The target was an excisionase from Pseudomonadota, possibly a single domain of it, and the binder was a nanobody.

Target sequence: MHTTTETTAPNRAPLPPVKRLATIEQVPAMYPFTAAALRDLKFRAHDRTNSRGETIKGNGTGPAGVWIQIGRKVLVDLDAFEAWIDSHRGQ

Starting nanobody: EVQLQASGGGFVQPGGSLRLSCAASGSISSLYGVGWFRQAPGKEREFVSAIYSALEDISYYADSVKGRFTISRDNSKNTVYLQMNSLRAEDTATYYCAPIGYGRGEPYYYYWGQGTQVTVSS

Co-folded model of the target and the binder:
Amino acid sequence: MHTTTETTAPNRAPLPPVKRLATIEQVPAMYPFTAAALRDLKFRAHDRTNSRGETIKGNGTGPAGVWIQIGRKVLVDLDAFEAWIDSHRGQ
Amino acid sequence: EVQLQASGGGFVQPGGSLRLSCAASGSISSLYGVGWFRQAPGKEREFVSAIYSALEDISYYADSVKGRFTISRDNSKNTVYLQMNSLRAEDTATYYCAPIGYGRGEPYYYYWGQGTQVTVSS
């Protein structure tokens, strides 16, 4: 910290408007998840039934509202994703 | 890690135009957003423009440059551009580009590269 009391890292003010939506390919720059890990999370987002009629429990990202599908494009709601991450604190 | 480098500055008369380039070392499509900001001597850095590209490109501008500056992204050249038209003396500054992230409901960014000087003088 080499400036006045108004200098902060990481350059938060004045900051531009932002959107809370990101592509899966954009998330790894902001969170410690690979694109492959995110695709797996989306695939397992909801409970599923296997060929034996048994419930395979999802990871909760679906009910948490993390994923937004528009055609072939998948978007991540970053606020929902952070809330889902926070629900796993201490695990 | 994607690094960004600004270039394209120069000397221009009032009313003139310049196009700045922000070239990425990696895939620019992996960046949540890219922002331009500027700093004149003795002044604090100020936001100029930003582009976000999750579904479609969405651009924002500081009030002082809106209508005169246009930000765009060209994935094939791995570059974000800032087209500056109708330049004024008060646009004289060092211009930087930086990646923009988002977390905990707040934006953040870093600008670690050298900027490019724009000088508007009569």

The site centered on the target's loop from Ala13 to Thr23, rich in proline and aliphatic residues, flanked by strand residues such as Lys73 and helices bearing Met30, Leu78, Asp79, Glu82 and Asp86. Numbering is sequential along each chain, with no antibody scheme applied. All structures and binding changes were computed, and none was measured.

## Mutant 1

L31V, I58L, P107V and Y111S were together disfavored by the calculation. The nanobody's Leu31 had made a backbone hydrogen bond to the target's Gln26, while Ile58 lay against target Lys19 and Pro107 against target Leu15 and Val18. Tyr111 had no consistent partner. Losing the rigid proline may have loosened CDR3, but the mutant could not be placed reliably.

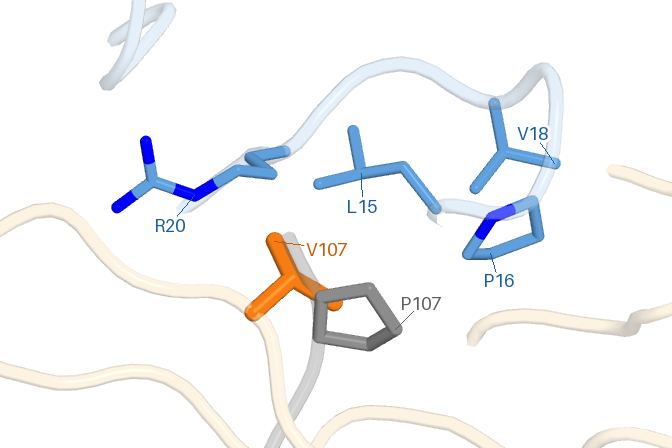
P107V near target Leu15, Pro16 and Val18, with the old side chain gray, the new one orange and the target blue. In every panel, a dashed line is a polar contact in that particular model; the text follows the consensus of the predictions, so the two can differ.

## Mutant 2

With Y52F and G105K, the nanobody was predicted to bind more weakly. Its Tyr52 had rested on the target's Pro17 and Val18 and hydrogen-bonded to the Pro17 backbone; Gly105 only grazed target Glu82. The new pose was uncertain, but phenylalanine lacks the hydroxyl for that bond, a plausible cost.

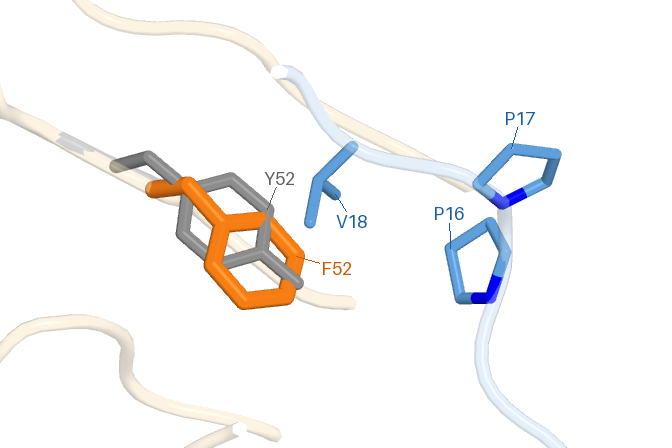
Y52F beside target Pro16, Pro17 and Val18.

## Mutant 3

Y52F, A54G, I100V and E106K underperformed badly in silico. Besides losing the Tyr52 hydroxyl, the nanobody gave up the Ala54 methyl against target Ala22 and the acid with which Glu106 paired with target Arg12. Ile100 had made only light contact. No dependable pose emerged to separate these effects.

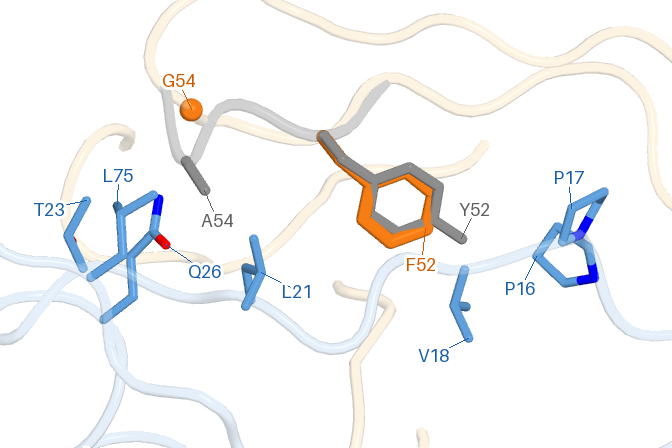
A54G and Y52F overlaid on the earlier pose, near target Pro17, Val18 and Leu21.

## Mutant 4

I100V with Y110N left predicted binding essentially unchanged. The pose shifted, and the nanobody's residue 100 went from brushing target Pro16 and Val18 to packing against Ala13. Its Arg104 gained a salt bridge to target Asp86, while Pro107 left target Leu15, so gains and losses may have canceled. Residue 110 had no stable contact either way, and the starting design remained the current lead.

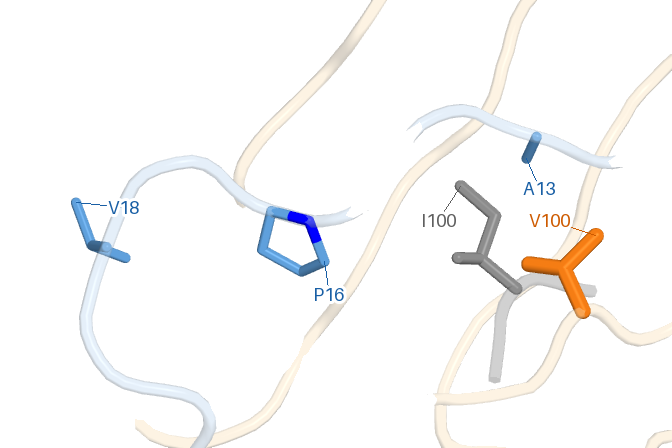
I100V with target Ala13, Pro16 and Val18.

## Mutant 5

The model made Y52F, G101T, G103N and Y109F less likely to bind, and left the pose unresolved. The nanobody's two glycines had skimmed the target's Met30, Tyr31 and Glu82, and Tyr109 its Asn11 and Leu15. Replacing glycines may have strained CDR3, though Y52F, never tested alone, was again a suspect.

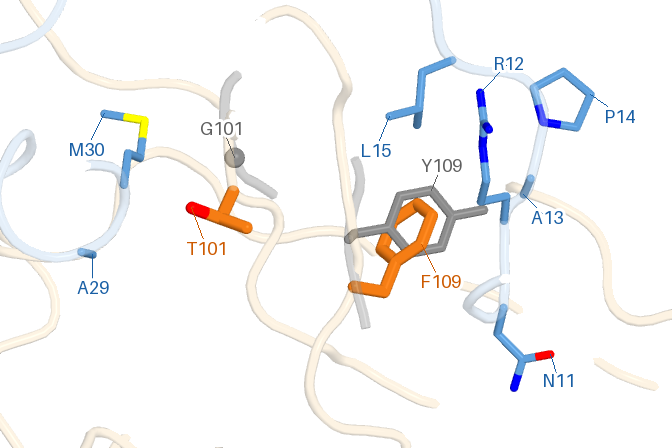
Y109F and G101T near target Asn11, Leu15 and Met30.

## Mutant 6

Y32L and L55V were strongly disfavored by the calculation. The nanobody's Tyr32 had nestled among target Lys19, Ala22, Met30 and Leu78, hydrogen-bonding to the Lys19 backbone, and Leu55 had leaned on target Lys73. Leucine offers neither tyrosine's reach nor its hydroxyl, the likelier explanation, although no trustworthy pose supported it.

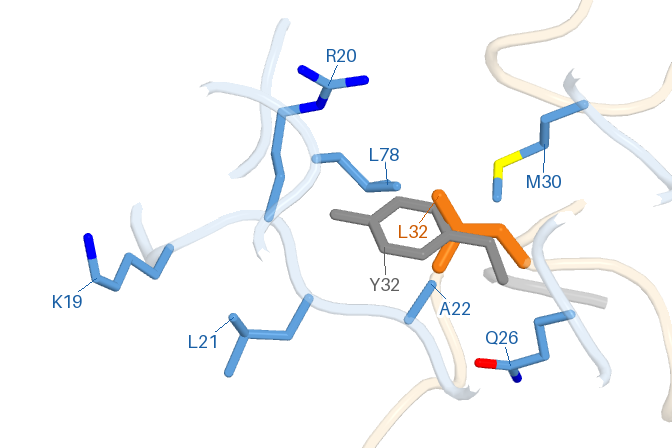
Y32L among target Lys19, Ala22, Met30 and Leu78.

## Mutant 7

S30D, Y32F, A54Y and E106K were predicted to bind much more weakly. The nanobody's residue 32 kept a ring but lost its hydroxyl, a bulky tyrosine replaced the alanine against target Ala22, and an acid arrived near target Glu25. Lysine could not retain the salt bridge to target Arg12. With no convincing pose, any of these could have contributed.

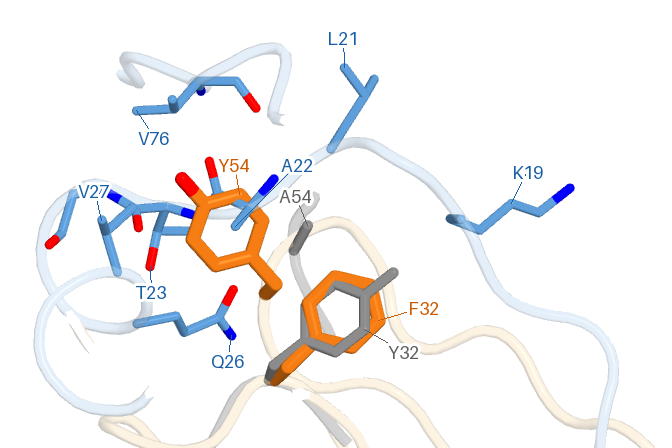
Y32F and A54Y overlaid on the earlier pose, near target Lys19, Ala22 and Gln26.

## Mutant 8

L31F with A50S was far less likely to bind, by the model, and could not be positioned with confidence. The nanobody's Leu31 had bonded to target Gln26 through its backbone, and Ala50 barely reached target Pro16. Those contacts did not explain so large a drop.

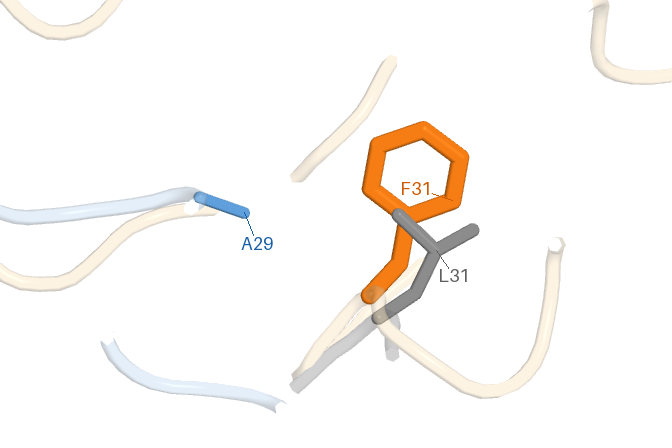
L31F near target Ala29.

## Mutant 9

S30K, L31I, E106R and Y109F outperformed the starting design in silico and became the current lead. The nanobody's Tyr102 gained a backbone hydrogen bond to target Tyr31. The mutated residues themselves explained little: Lys30 stayed peripheral, Ile31 lost the bond to target Gln26, and neither Arg106 nor Phe109 held a steady contact. The salt bridge to target Arg12 was evidently dispensable here.

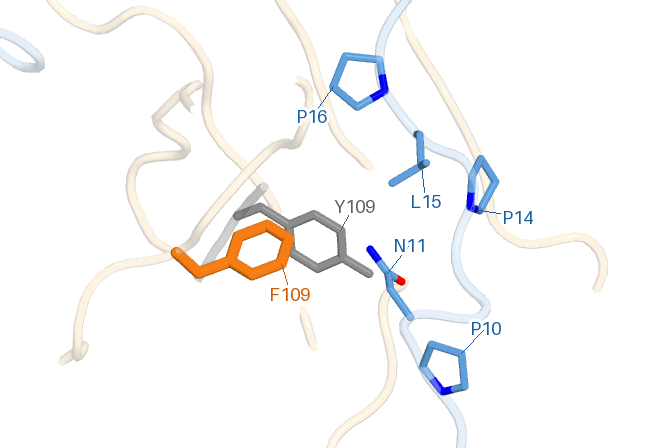
Y109F near target Asn11, Leu15 and Pro16.

## Mutant 10

The calculation favored K30S with G103L, making this the current lead. The restored Ser30 still only brushed target Glu25, Gln26 and Ala29, and Leu103 grazed target Glu82. However, the pose shifted: the nanobody's Tyr52 and Tyr102 now packed against target Lys19, and Phe109 against target Leu15. The benefit probably came from this reseating, though neither mutation could be credited alone.

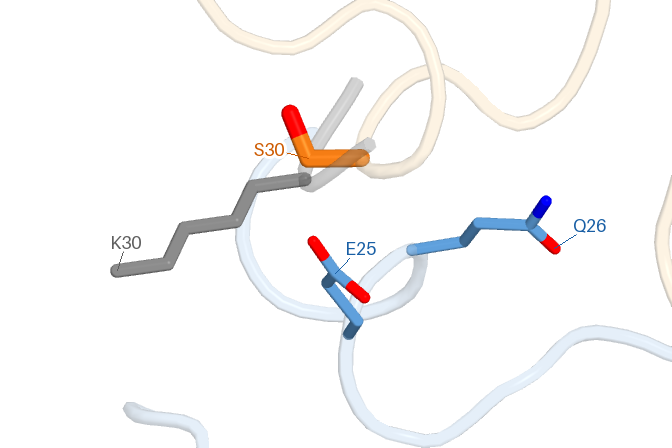
K30S beside target Glu25 and Gln26.

## Mutant 11

R104L and F109I underperformed the current lead in silico. The nanobody's Leu104 kept the backbone hydrogen bond to target Glu82 but lost arginine's salt bridge to Asp86. Phe109 had covered target Leu15 and Pro16 and made a backbone bond to Thr7, whereas Ile109 held no lasting contact. Renewed packing of Ile58 against target Lys19 apparently could not compensate.

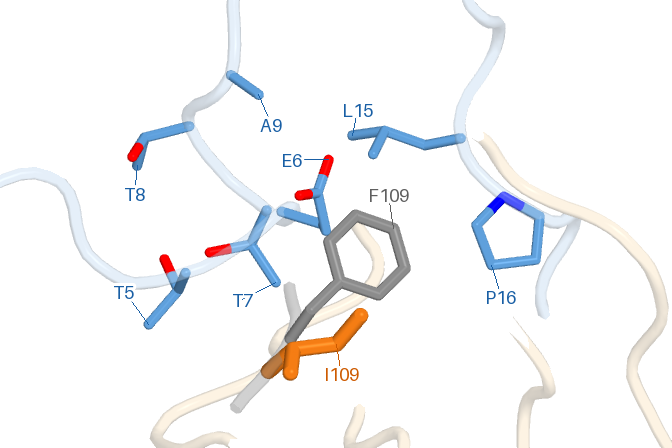
F109I near target Thr7, Leu15 and Pro16.

## Mutant 12

Predicted binding fell sharply with L103P and Y110M. The nanobody's Leu103 had only grazed target Glu82, and Tyr110 target Thr4 and Glu6. Such faint contacts could not account for the result. Proline may have distorted the backbone between Tyr102 and Arg104, but the pose was too uncertain to tell.

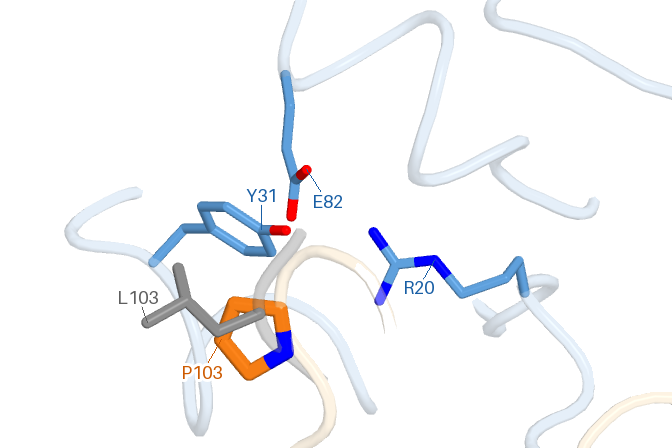
L103P near target Arg20, Tyr31 and Glu82.

## Mutant 13

I58T with Y108I was predicted to bind more tightly and became the current lead. The nanobody's Thr58 packed against target Lys19, where Ile58 had lacked a steady contact; a smaller, polar residue may suit that charged neighbor. Ile108 gave up tyrosine's glancing contacts. Elsewhere, Ser53 lost its backbone bond to target Gln26, but Phe47, Ala54 and Pro107 gained packing against target Pro17, Leu21 and Pro16, respectively.

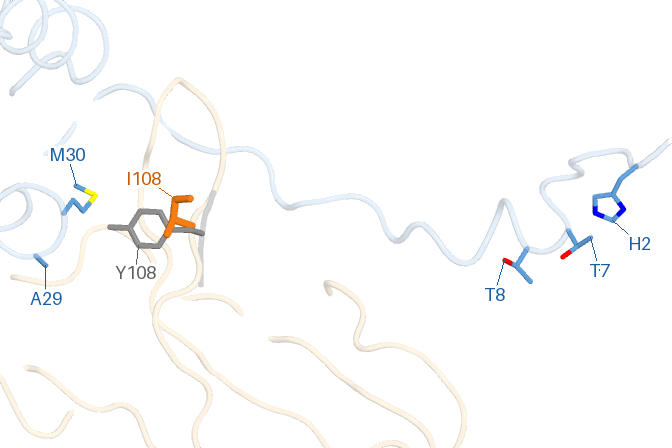
Y108I near target Thr7, Ala29 and Met30.

## Mutant 14

By the model, P107W with Y110E was much less likely to bind. The nanobody's Pro107 had fitted against target Leu15, Pro16 and Val18, while Tyr110 skimmed target Ala29 and Met30. Tryptophan may have been too large or, like valine earlier, unable to hold the loop's shape. No reliable pose was found.

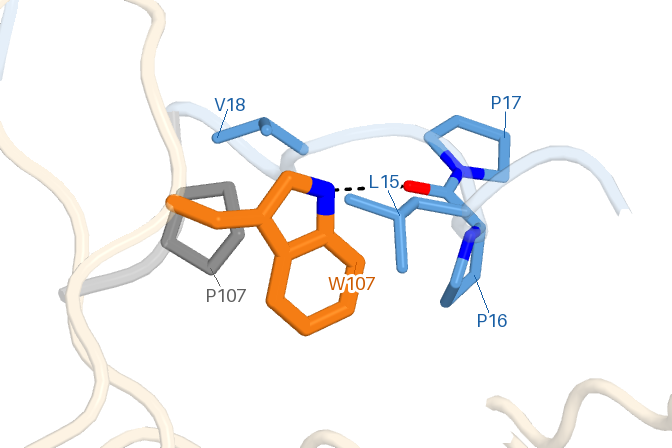
P107W beside target Leu15, Pro16 and Val18.

## Mutant 15

The calculation heavily disfavored L55D with G101L and settled on no clear pose. The nanobody's Leu55 had lightly touched target Ile70, Lys73 and Leu75, and Gly101 target Val18 and Met30. Aspartate may have suited that largely hydrophobic strand surface poorly, and leucine may have crowded position 101.

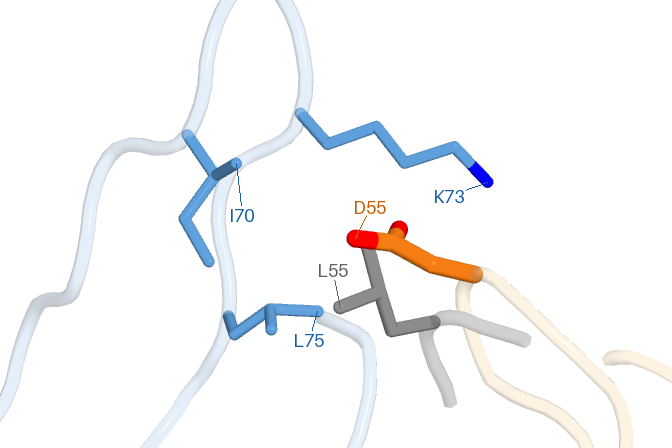
L55D overlaid on the earlier pose, beside target Ile70, Lys73 and Leu75.

## Mutant 16

S30R and Y102V underperformed by a wide margin in silico. The nanobody's Arg30 remained peripheral. Tyr102 had packed against target Val18, Lys19, Arg20 and Leu78 and hydrogen-bonded to Tyr31 and Asp79; valine reached only Val18 and Met30. Thr58 gained a hydrogen bond to target Lys19, but Phe37, Phe47 and Tyr52 lost packing along the target loop. Losing the tyrosine was the likelier cause.

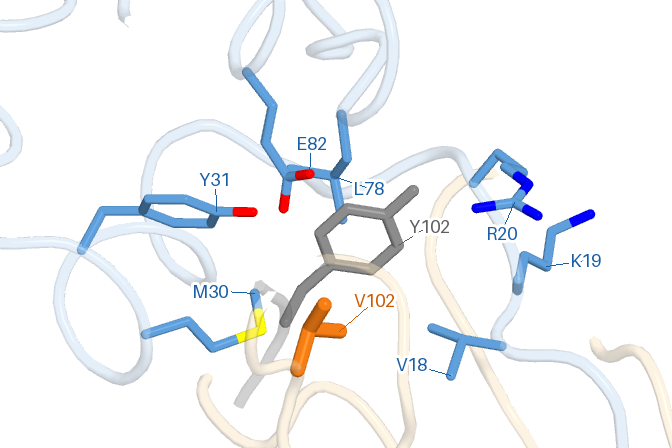
Y102V among target Val18, Arg20, Tyr31 and Leu78.

## Mutant 17

L55D with the reversion I108Y was predicted to bind far more weakly. The nanobody's Asp55 formed a salt bridge with target Lys19, made a backbone bond to Lys73 and packed against Leu75, while Tyr108 grazed target Pro16. Ser53 regained its bond to target Gln26. Yet Tyr52 lost its packing against target Pro17 and Val18, and Phe37 slid from target Pro16 to Pro14. The new contacts seemed to come at the expense of the central ones.

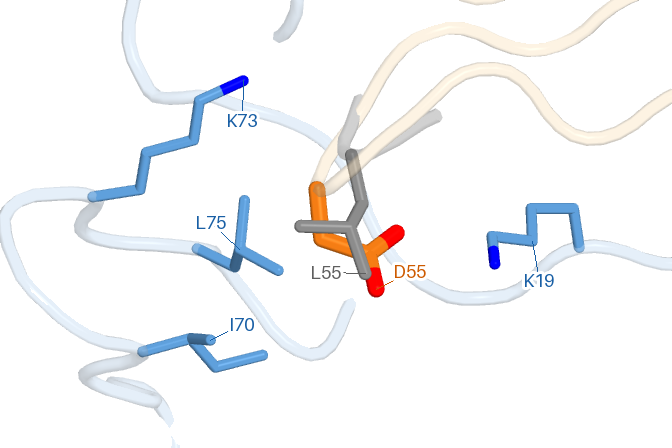
L55D with target Lys19, Ile70, Lys73 and Leu75.

## What the predictions favored

Mutant 13 was the best overall, carrying L31I, I58T, G103L, E106R, Y108I and Y109F. It far outperformed the starting design in silico, although its modeled interface was only moderately confident.

Final nanobody: EVQLQASGGGFVQPGGSLRLSCAASGSISSIYGVGWFRQAPGKEREFVSAIYSALEDTSYYADSVKGRFTISRDNSKNTVYLQMNSLRAEDTATYYCAPIGYLRGRPIFYYWGQGTQVTVSS

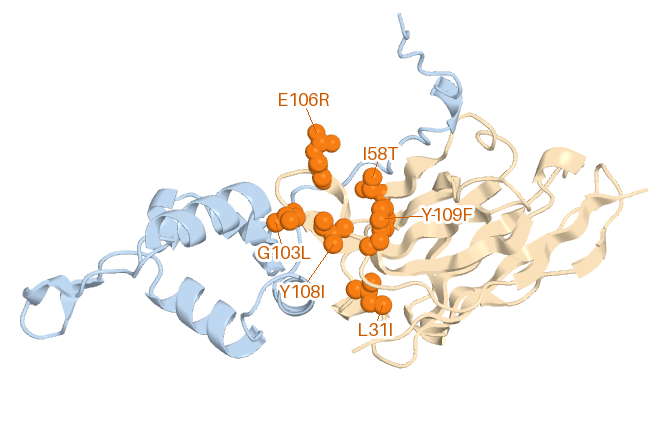
The final complex, with the target pale blue, the nanobody pale orange and side chains differing from the start as orange spheres.

The predictions favored a nanobody that wrapped the target's Leu15 to Ala22 stretch in rings and small side chains. Tyr32, Tyr52 and Tyr102 combined packing with hydrogen bonds, to the target's Lys19 backbone, Pro17 backbone and Asp79, respectively. The nanobody's Phe37, Phe47, Tyr60, Ile100, Pro107 and Phe109 covered the target's Pro16 and Pro17. Compact Ala54 and Thr58 fitted against target Ala22 and Lys19, and Arg104 supplied a positive charge for target Asp86.

The calculations argued against replacing those three central tyrosines or Pro107, enlarging Gly101, or introducing proline at 103 or aspartate at 55. Since mutations always came in groups, these assignments remained inferences. The broader pattern was that an added polar contact at the edge did not make up for lost packing on the target loop.